# Changing a minibinder against RNA polymerase subunit Rpo11

The target is Rpo11, a subunit of DNA-directed RNA polymerase.

Target sequence: MDLRVIEKDDAELTIEVAGENHTFMNVLKGTLLETDGVTAASYDMNPEQSGGQTEPLLTIKTDGDVDPVDALQAAAGHTSQKLQSFADTFEAAV

Starting binder, 83 residues in four helices: MSELMKLFKDIFGEEDEEFGDDFIEMKKKKDKKKMKKVVKKLEKTFKDVLDLMLKLGISGSEEEYKEMAKKFKKAMKKIKKKL

Backbone model:
């Protein structure tokens, strides 16, 4: 995947996440919504209507105490841990 | 609901209906084609998360992420052998 910052300030981050699908974007959104300080998370698979972008956009909004980049980093790490636990449980269940 | 199904919904949500259906069919119907599709998507999702972590500069080396990906792939290989 390729990342490009579209918009960033202290409480909002919008990035382009090129080459990704609905499954990945939805997993990341769900984990972001569990992340401390995240007030909103959303993605748009078809951003052409809103801004002329062709690749998926991820938008993260935080409260004033949490940097959206730090929230994204935390969510990525948490997602990897969830997937590893899932793989272990799946292997044991078969 | 099984522990595995709870974890699946926690990670992938209920909004990804196509993947949810593939996962259910793989387990319920023991469909090897759906199993391969599910495993492939799990491997891609994990690889993409590790790629994101690397690009974000989260602690860890590229070698460490390669080890994580290798371990995950070994687990998926074992699952394919048991189904």
């Amino acid at each position: 995947m390729d990342l490009r910052v579209i918009e960033k300030d202290d409480a909002e981050l919008t990035i382009e996440v090129a080459g990704e699908n609905h499954t990945f974007m939805n997993v990341l959104k769900g984990t972001l919504l569990e992340t401390d300080g995240v007030t909103a998370a959303s993605y748009d698979m078809n951003p052409e209507q809103s801004g002329g972008q062709t690749e998926p956009l991820l938008t993260i909004k935080t409260d004033g105490d949490v940097d959206p980049v730090d929230a994204l980093q935390a969510a990525a790490g948490h997602t990897s841990q969830k997937l590893q636990s899932f793989a272990d449980t799946f292997e044991a269940a078969v | 609901m099984s522990e595995l199904m709870k974890l699946f919904k926690d990670i992938f949500g209920e909004e990804d209906e196509e993947f949810g259906d593939d996962f259910i069919e793989m387990k319920k119907k023991k469909d090897k084609k759906k199993m391969k599709k599910v495993v492939k998507k799990l491997e891609k999702t994990f690889k993409d998360v590790l790629d994101l972590m690397l690009k974000l500069g989260i602690s860890g080396s590229e070698e460490e992420y390669k080890e994580m990906a290798k371990k995950f792939k070994k687990a998926m290989k074992k699952i394919k052998k048991k189904l």

The site is mostly helical. One stretch of the target presents T23, F24 and V27, and another runs from L72 past L83, F86 and F90. Charged residues such as E20, K29, D88 and E91 lie around these.

All structures and binding effects here are computed, with nothing measured in a lab. Every change is in the binder, and each round is compared with the reference, the best design up to that point.

## Round 1

The way I see it, the set I11L, D48E, F72M and I79L is a predicted loss for binding. Binder L11 gives up target V27, L79 gives up V94, and M72 trades L83 and A87 for S80. E48 remains beside the equally negative target E20. Thinner hydrophobic contact is a plausible cause.

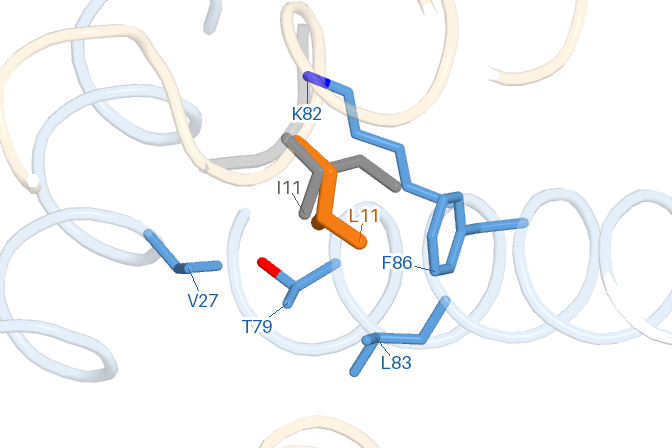
I11L with target V27, K82, L83 and F86; in close-ups the old side chain is gray, the new one orange and the target's residues blue. Dashes in these pictures mark polar contacts in a single prediction; the text goes by what most predictions agree on, which may be fewer bonds.

## Round 2

For F8L, I11L, V49I and K71L, predicted binding goes sharply downward. Binder L8 and L11 keep their partners, position 71 stays off the interface, and I49 adds target A76 and L83. Binder F12 loses target L83 and K78 loses its salt bridge to E91, but the contacts hardly explain so large a drop.

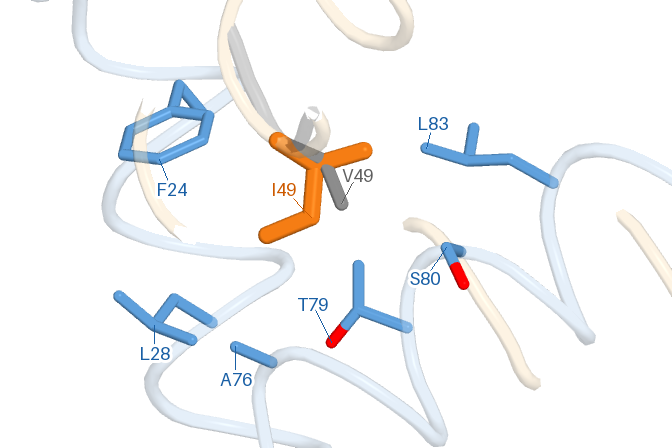
V49I with target F24, A76, T79, S80 and L83.

## Round 3

It seems that F8P, E15A and D16E, placed in the reference, are unfavorable to predicted binding. In the first loop, A15 settles against target N26 and V27, but E16 loses aspartate's hydrogen bond to T23 and contact with H22. Proline may distort helix 1: it still touches target F86, while binder L4 and L7 no longer do.

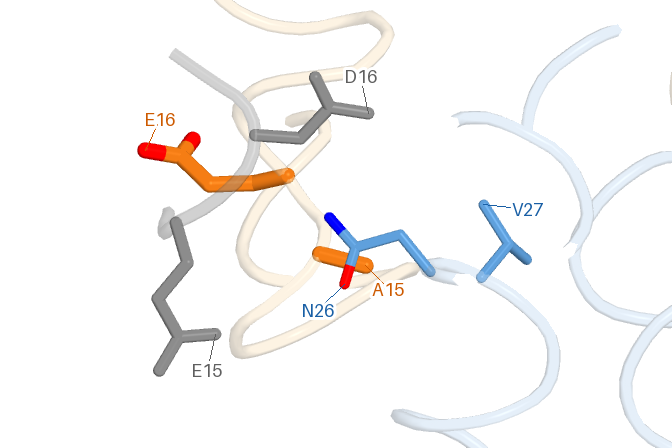
E15A and D16E with target N26 and V27, the old binder laid onto the new pose.

## Round 4

I read D10Y, K55P, K82M and L83I as a computed loss. Binder Y10 replaces a repulsion from target E34 with a hydrogen bond, but sacrifices the salt bridge to target K82. P55 and neighboring D51 both lose their hydrogen bonds to the backbone of target M1, which may loosen that end of helix 3. At the binder's tail, M82 keeps target V94 and I83 has no steady partner.

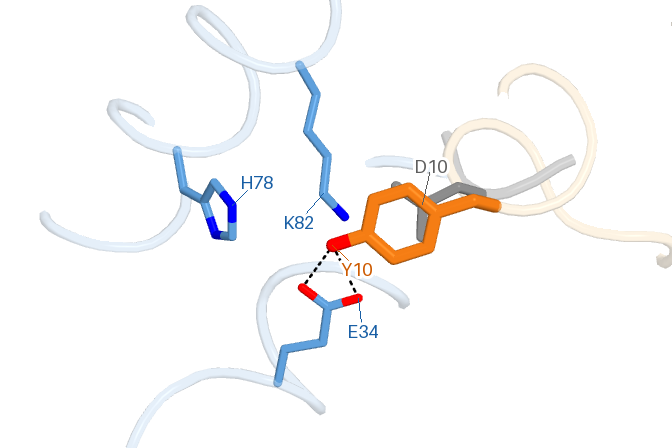
D10Y with target E34, H78 and K82.

## Round 5

With F8H, F12N and K41R, modelled binding heads downward. Binder F12 lay against target T23, V27 and L83, with a backbone hydrogen bond to N26. Small, polar N12 holds none of these, probably leaving a greasy patch uncovered. H8 keeps target F86, while R41 only grazes T23.

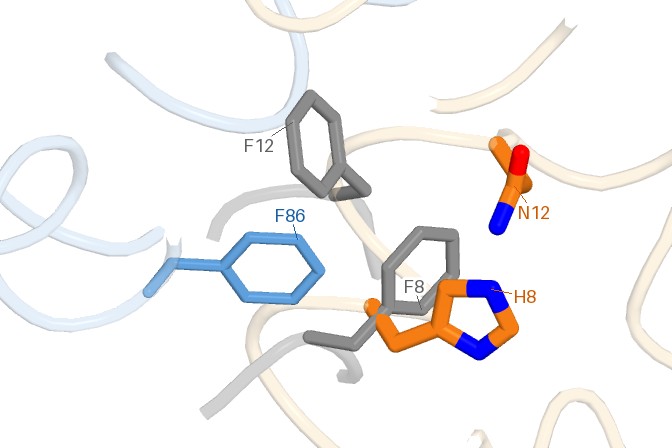
F12N and F8H with target F86, the old binder laid onto the new pose.

## Round 6

L7Q, I58V and A75K together appear favorable to predicted binding. Binder Q7 keeps leucine's contact with target F86 and T89 and adds hydrogen bonds to S85 and T89. Where A75 hardly reached the target, K75 lies along A87 and E91 and forms a salt bridge with D88. V58 keeps target Q73.

Long side chains with polar tips plausibly suit the edge of a hydrophobic patch, though no change is tested alone. All three carry forward into the new reference.

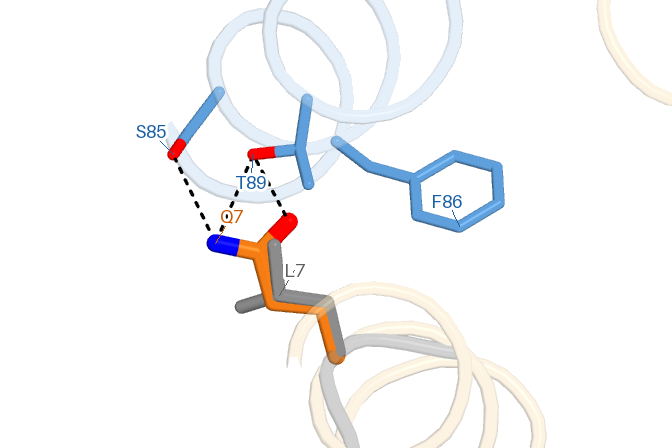
L7Q with target S85, F86 and T89.

## Round 7

To my eye, Q7F, F12L and I79Y make a large predicted loss. Binder F7 drops the glutamine's hydrogen bonds and meets target V27, K82, L83 and F86, while L12 has no steady contact, suggesting that helix 1 shifts. Y79 gains hydrogen bonds to target E91 and the A87 backbone, but loses V94.

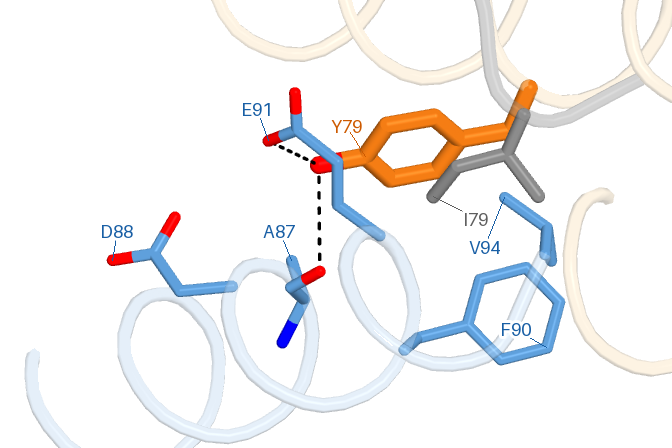
I79Y with target A87, F90, E91 and V94.

## Round 8

For E15D, K41E, V49T and I79V, the predicted direction is upward. Binder E15 only brushed the target, whereas D15 forms a salt bridge with K29. E41 keeps target T23 and adds a hydrogen bond to N21. T49 releases target F24 but keeps T79 and S80, fitting company for a hydroxyl, and V79 retains all of isoleucine's partners.

The new polar pairings may drive the gain, but the credit belongs to the set. All four changes join the reference.

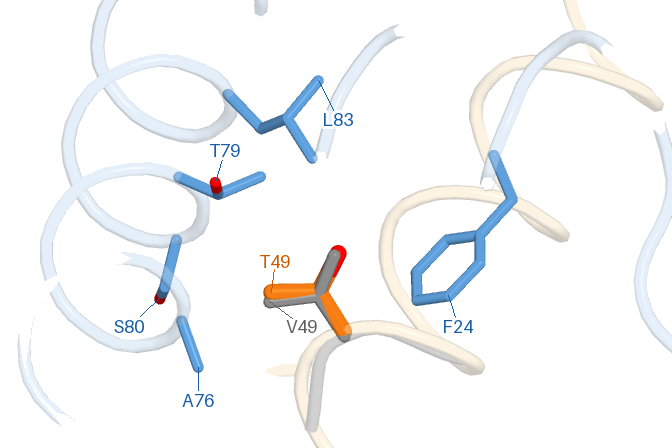
V49T with target F24, T79 and S80.

## Round 9

D10E, D16E, F19V and F46Y look strongly unfavorable to computed binding. Binder E10 loses the salt bridge to target K82 yet stays near E34. E16 and V19 both let go of target T23. Y46 hydrogen-bonds to target Q84, evidently without compensating. Glutamate keeps aspartate's charge, but its extra length may misplace it.

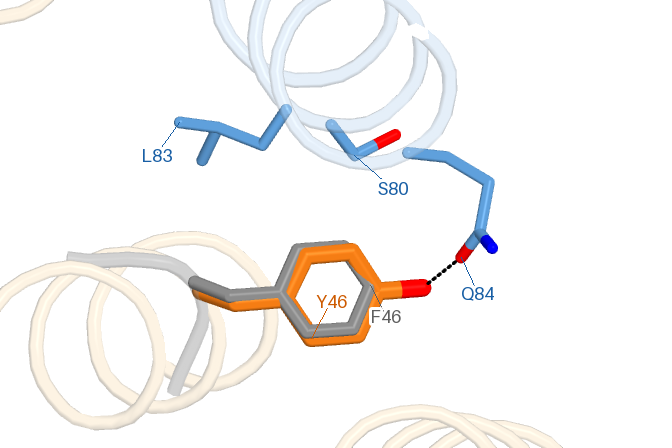
F46Y with target S80, L83 and Q84.

## Round 10

My reading of D15N, M26Y, E41Q and K78R is a predicted loss. Binder Y26, Q41 and R78 all preserve the earlier contacts. Neutral N15 exchanges the salt bridge with target K29 for a backbone hydrogen bond to H22, making the missing charge a reasonable suspect.

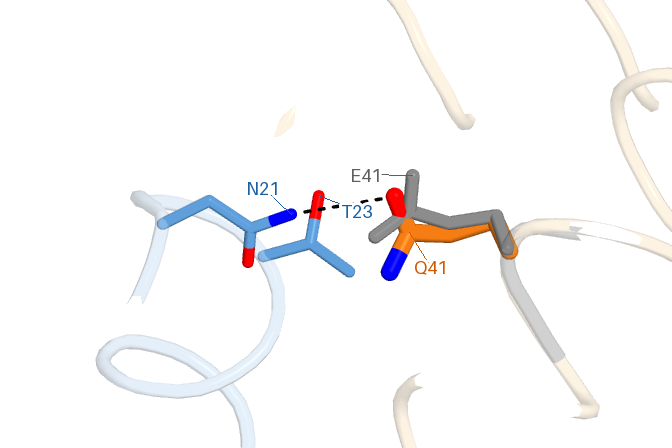
E41Q with target N21 and T23.

## Round 11

L4A, F8V, F12W and K55R send predicted binding steeply downward. Binder L4 covered target F86, T89 and F90, a surface alanine scarcely reaches. V8 still touches F86, W12 adds it to phenylalanine's partners, and R55 gains a salt bridge with target D2. Lost bulk in helix 1 may outweigh those additions, and binder D15 also parts from target K29.

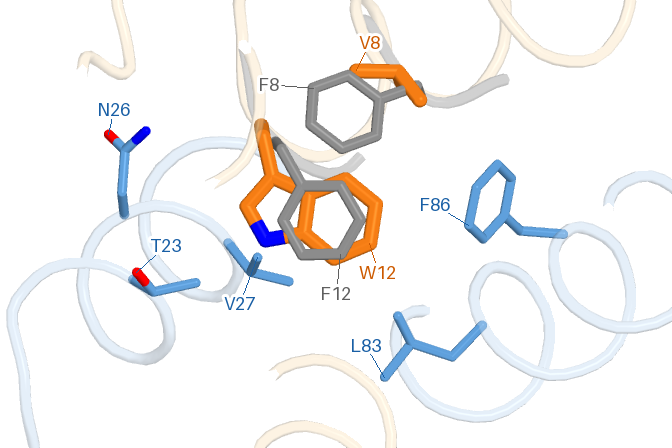
F12W and F8V with target T23, N26, V27, L83 and F86.

## Round 12

In the reference, F19L, M26F and D48S seem unfavorable to modelled binding. Binder S48 turns the repulsion from target E20 into a hydrogen bond, and F26 keeps target F90. However, L19 and the unchanged D16 both sit less snugly against target T23, which may cost more than the relief is worth.

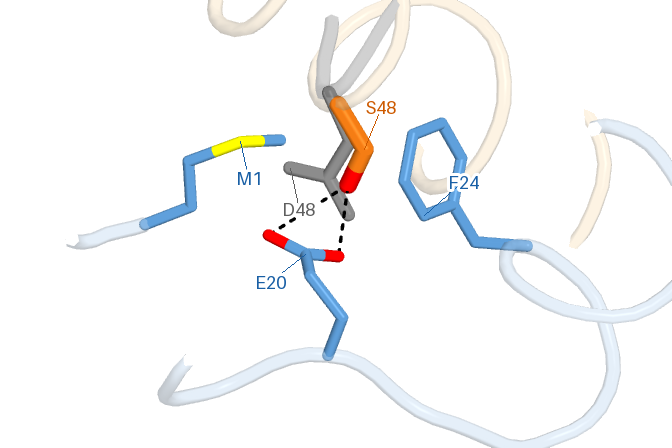
D48S with target E20 and F24.

## Round 13

As I see it, L4F, F46I and F72H amount to a heavy predicted loss. Binder F4, though larger, misses target F90. I46 keeps target L83 but loses S80 and Q84, and the more polar H72 leaves L83 and A87 altogether. The two original rings probably cover this helix better than their replacements.

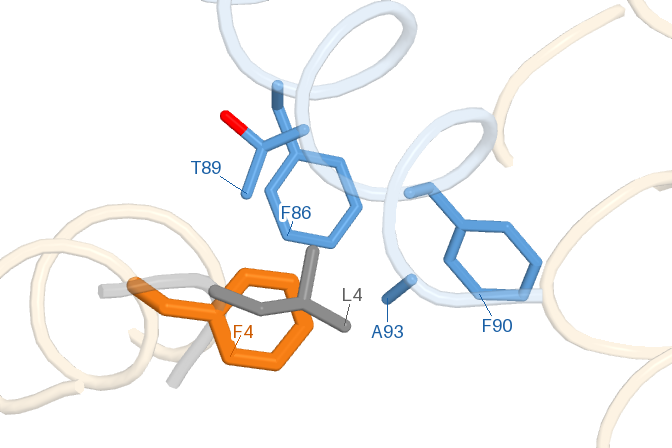
L4F with target F86, T89 and F90.

## Round 14

For K44T, L56Y and V79E, computed binding falls a long way. No reliable bound arrangement emerges, so the new contacts are unknown. In the reference, binder K44 pairs with target E20, L56 rests on L72 and Q73, and V79 meets F90, E91 and V94. Removing a salt bridge, adding bulk and putting an acid near E91 could each hurt.

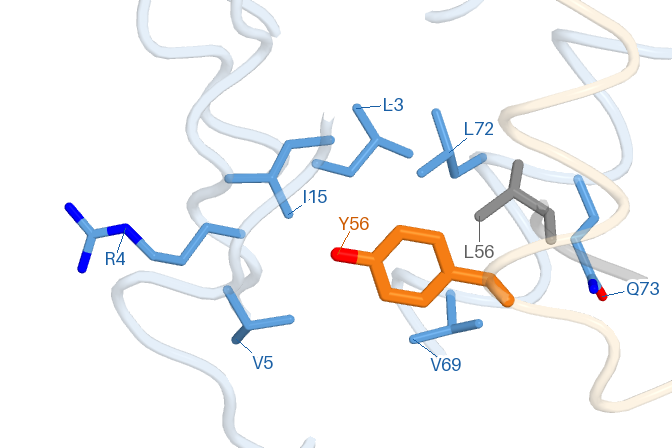
L56Y with target L3, V69, L72 and Q73.

## Round 15

It seems that L4I, D16Q and T49N are very unfavorable to predicted binding. Binder I4 keeps leucine's partners, and N49 trades target S80 for F24 and a hydrogen bond to the A76 backbone. Q16 loses target H22 and T23, and binder D15 loses K29. As with glutamate, a longer residue 16 may unseat the loop.

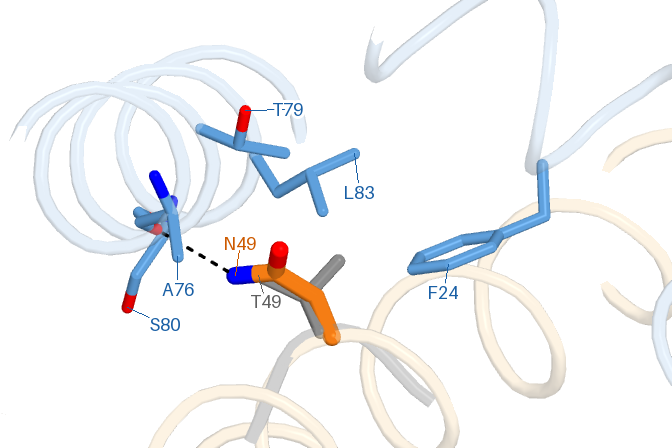
T49N with target F24, A76, T79 and S80.

## Round 16

I take F19R, F23L and L56N as a large predicted loss. Binder R19 adds a hydrogen bond to target T23, and N56 keeps leucine's contacts, though with a polar group against target L72. L23 no longer reaches target F86 and F90, so lost aromatic contact is a likely contributor.

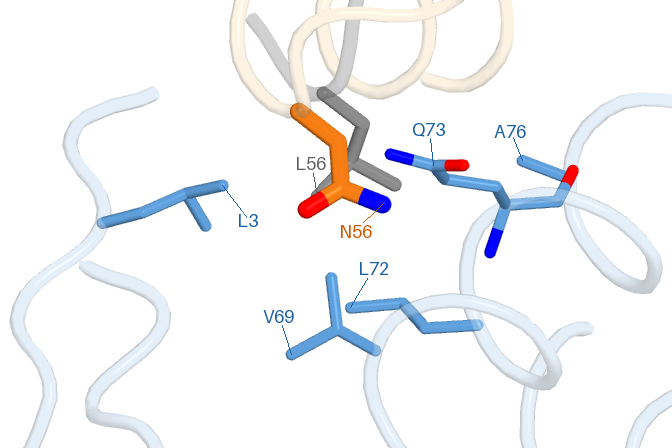
L56N with target L72 and Q73.

## What this target wants

The best design is the one from round 8, carrying L7Q, E15D, K41E, V49T, I58V, A75K and I79V. It is predicted to bind better than the start, with a confidently modelled interface.

Final sequence: MSELMKQFKDIFGEDDEEFGDDFIEMKKKKDKKKMKKVVKELEKTFKDTLDLMLKLGVSGSEEEYKEMAKKFKKKMKKVKKKL

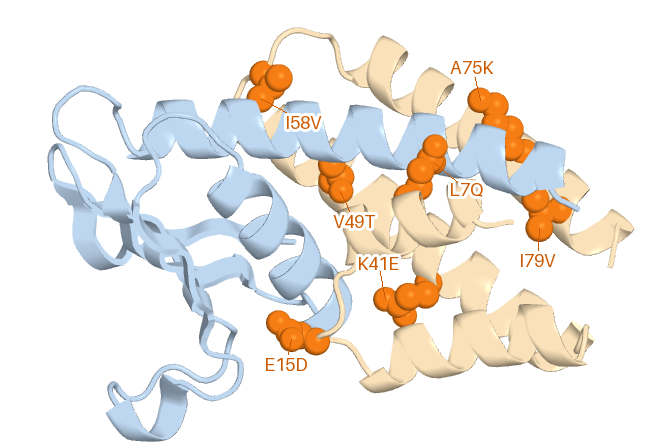
The final complex, with the target pale blue, the binder pale orange and side chains that differ from the start as orange spheres.

Since changes always come in sets, preferences at single positions are inferences. The predictions favor keeping the hydrophobic center: binder L4, F8, F23 and L42 around target F86 and F90, I11 and F12 over V27 and L83, F19 on T23, and F46 and F72 by L83. Binder L52 and L56 cover the far end, near target L3 and L72. Small, branched side chains suit binder positions 49 and 79, with threonine and valine in the best design.

Around that center, the predictions favor polar side chains of the right reach. Binder Q7 pairs with target T89, D10 with K82, D15 with K29, D16 with T23, E41 with N21, K44 with E20 and K75 with D88.

They argue against shrinking the binder's phenylalanines, lengthening D16, putting proline in the contact helices, or giving up established contacts for a new hydrogen bond.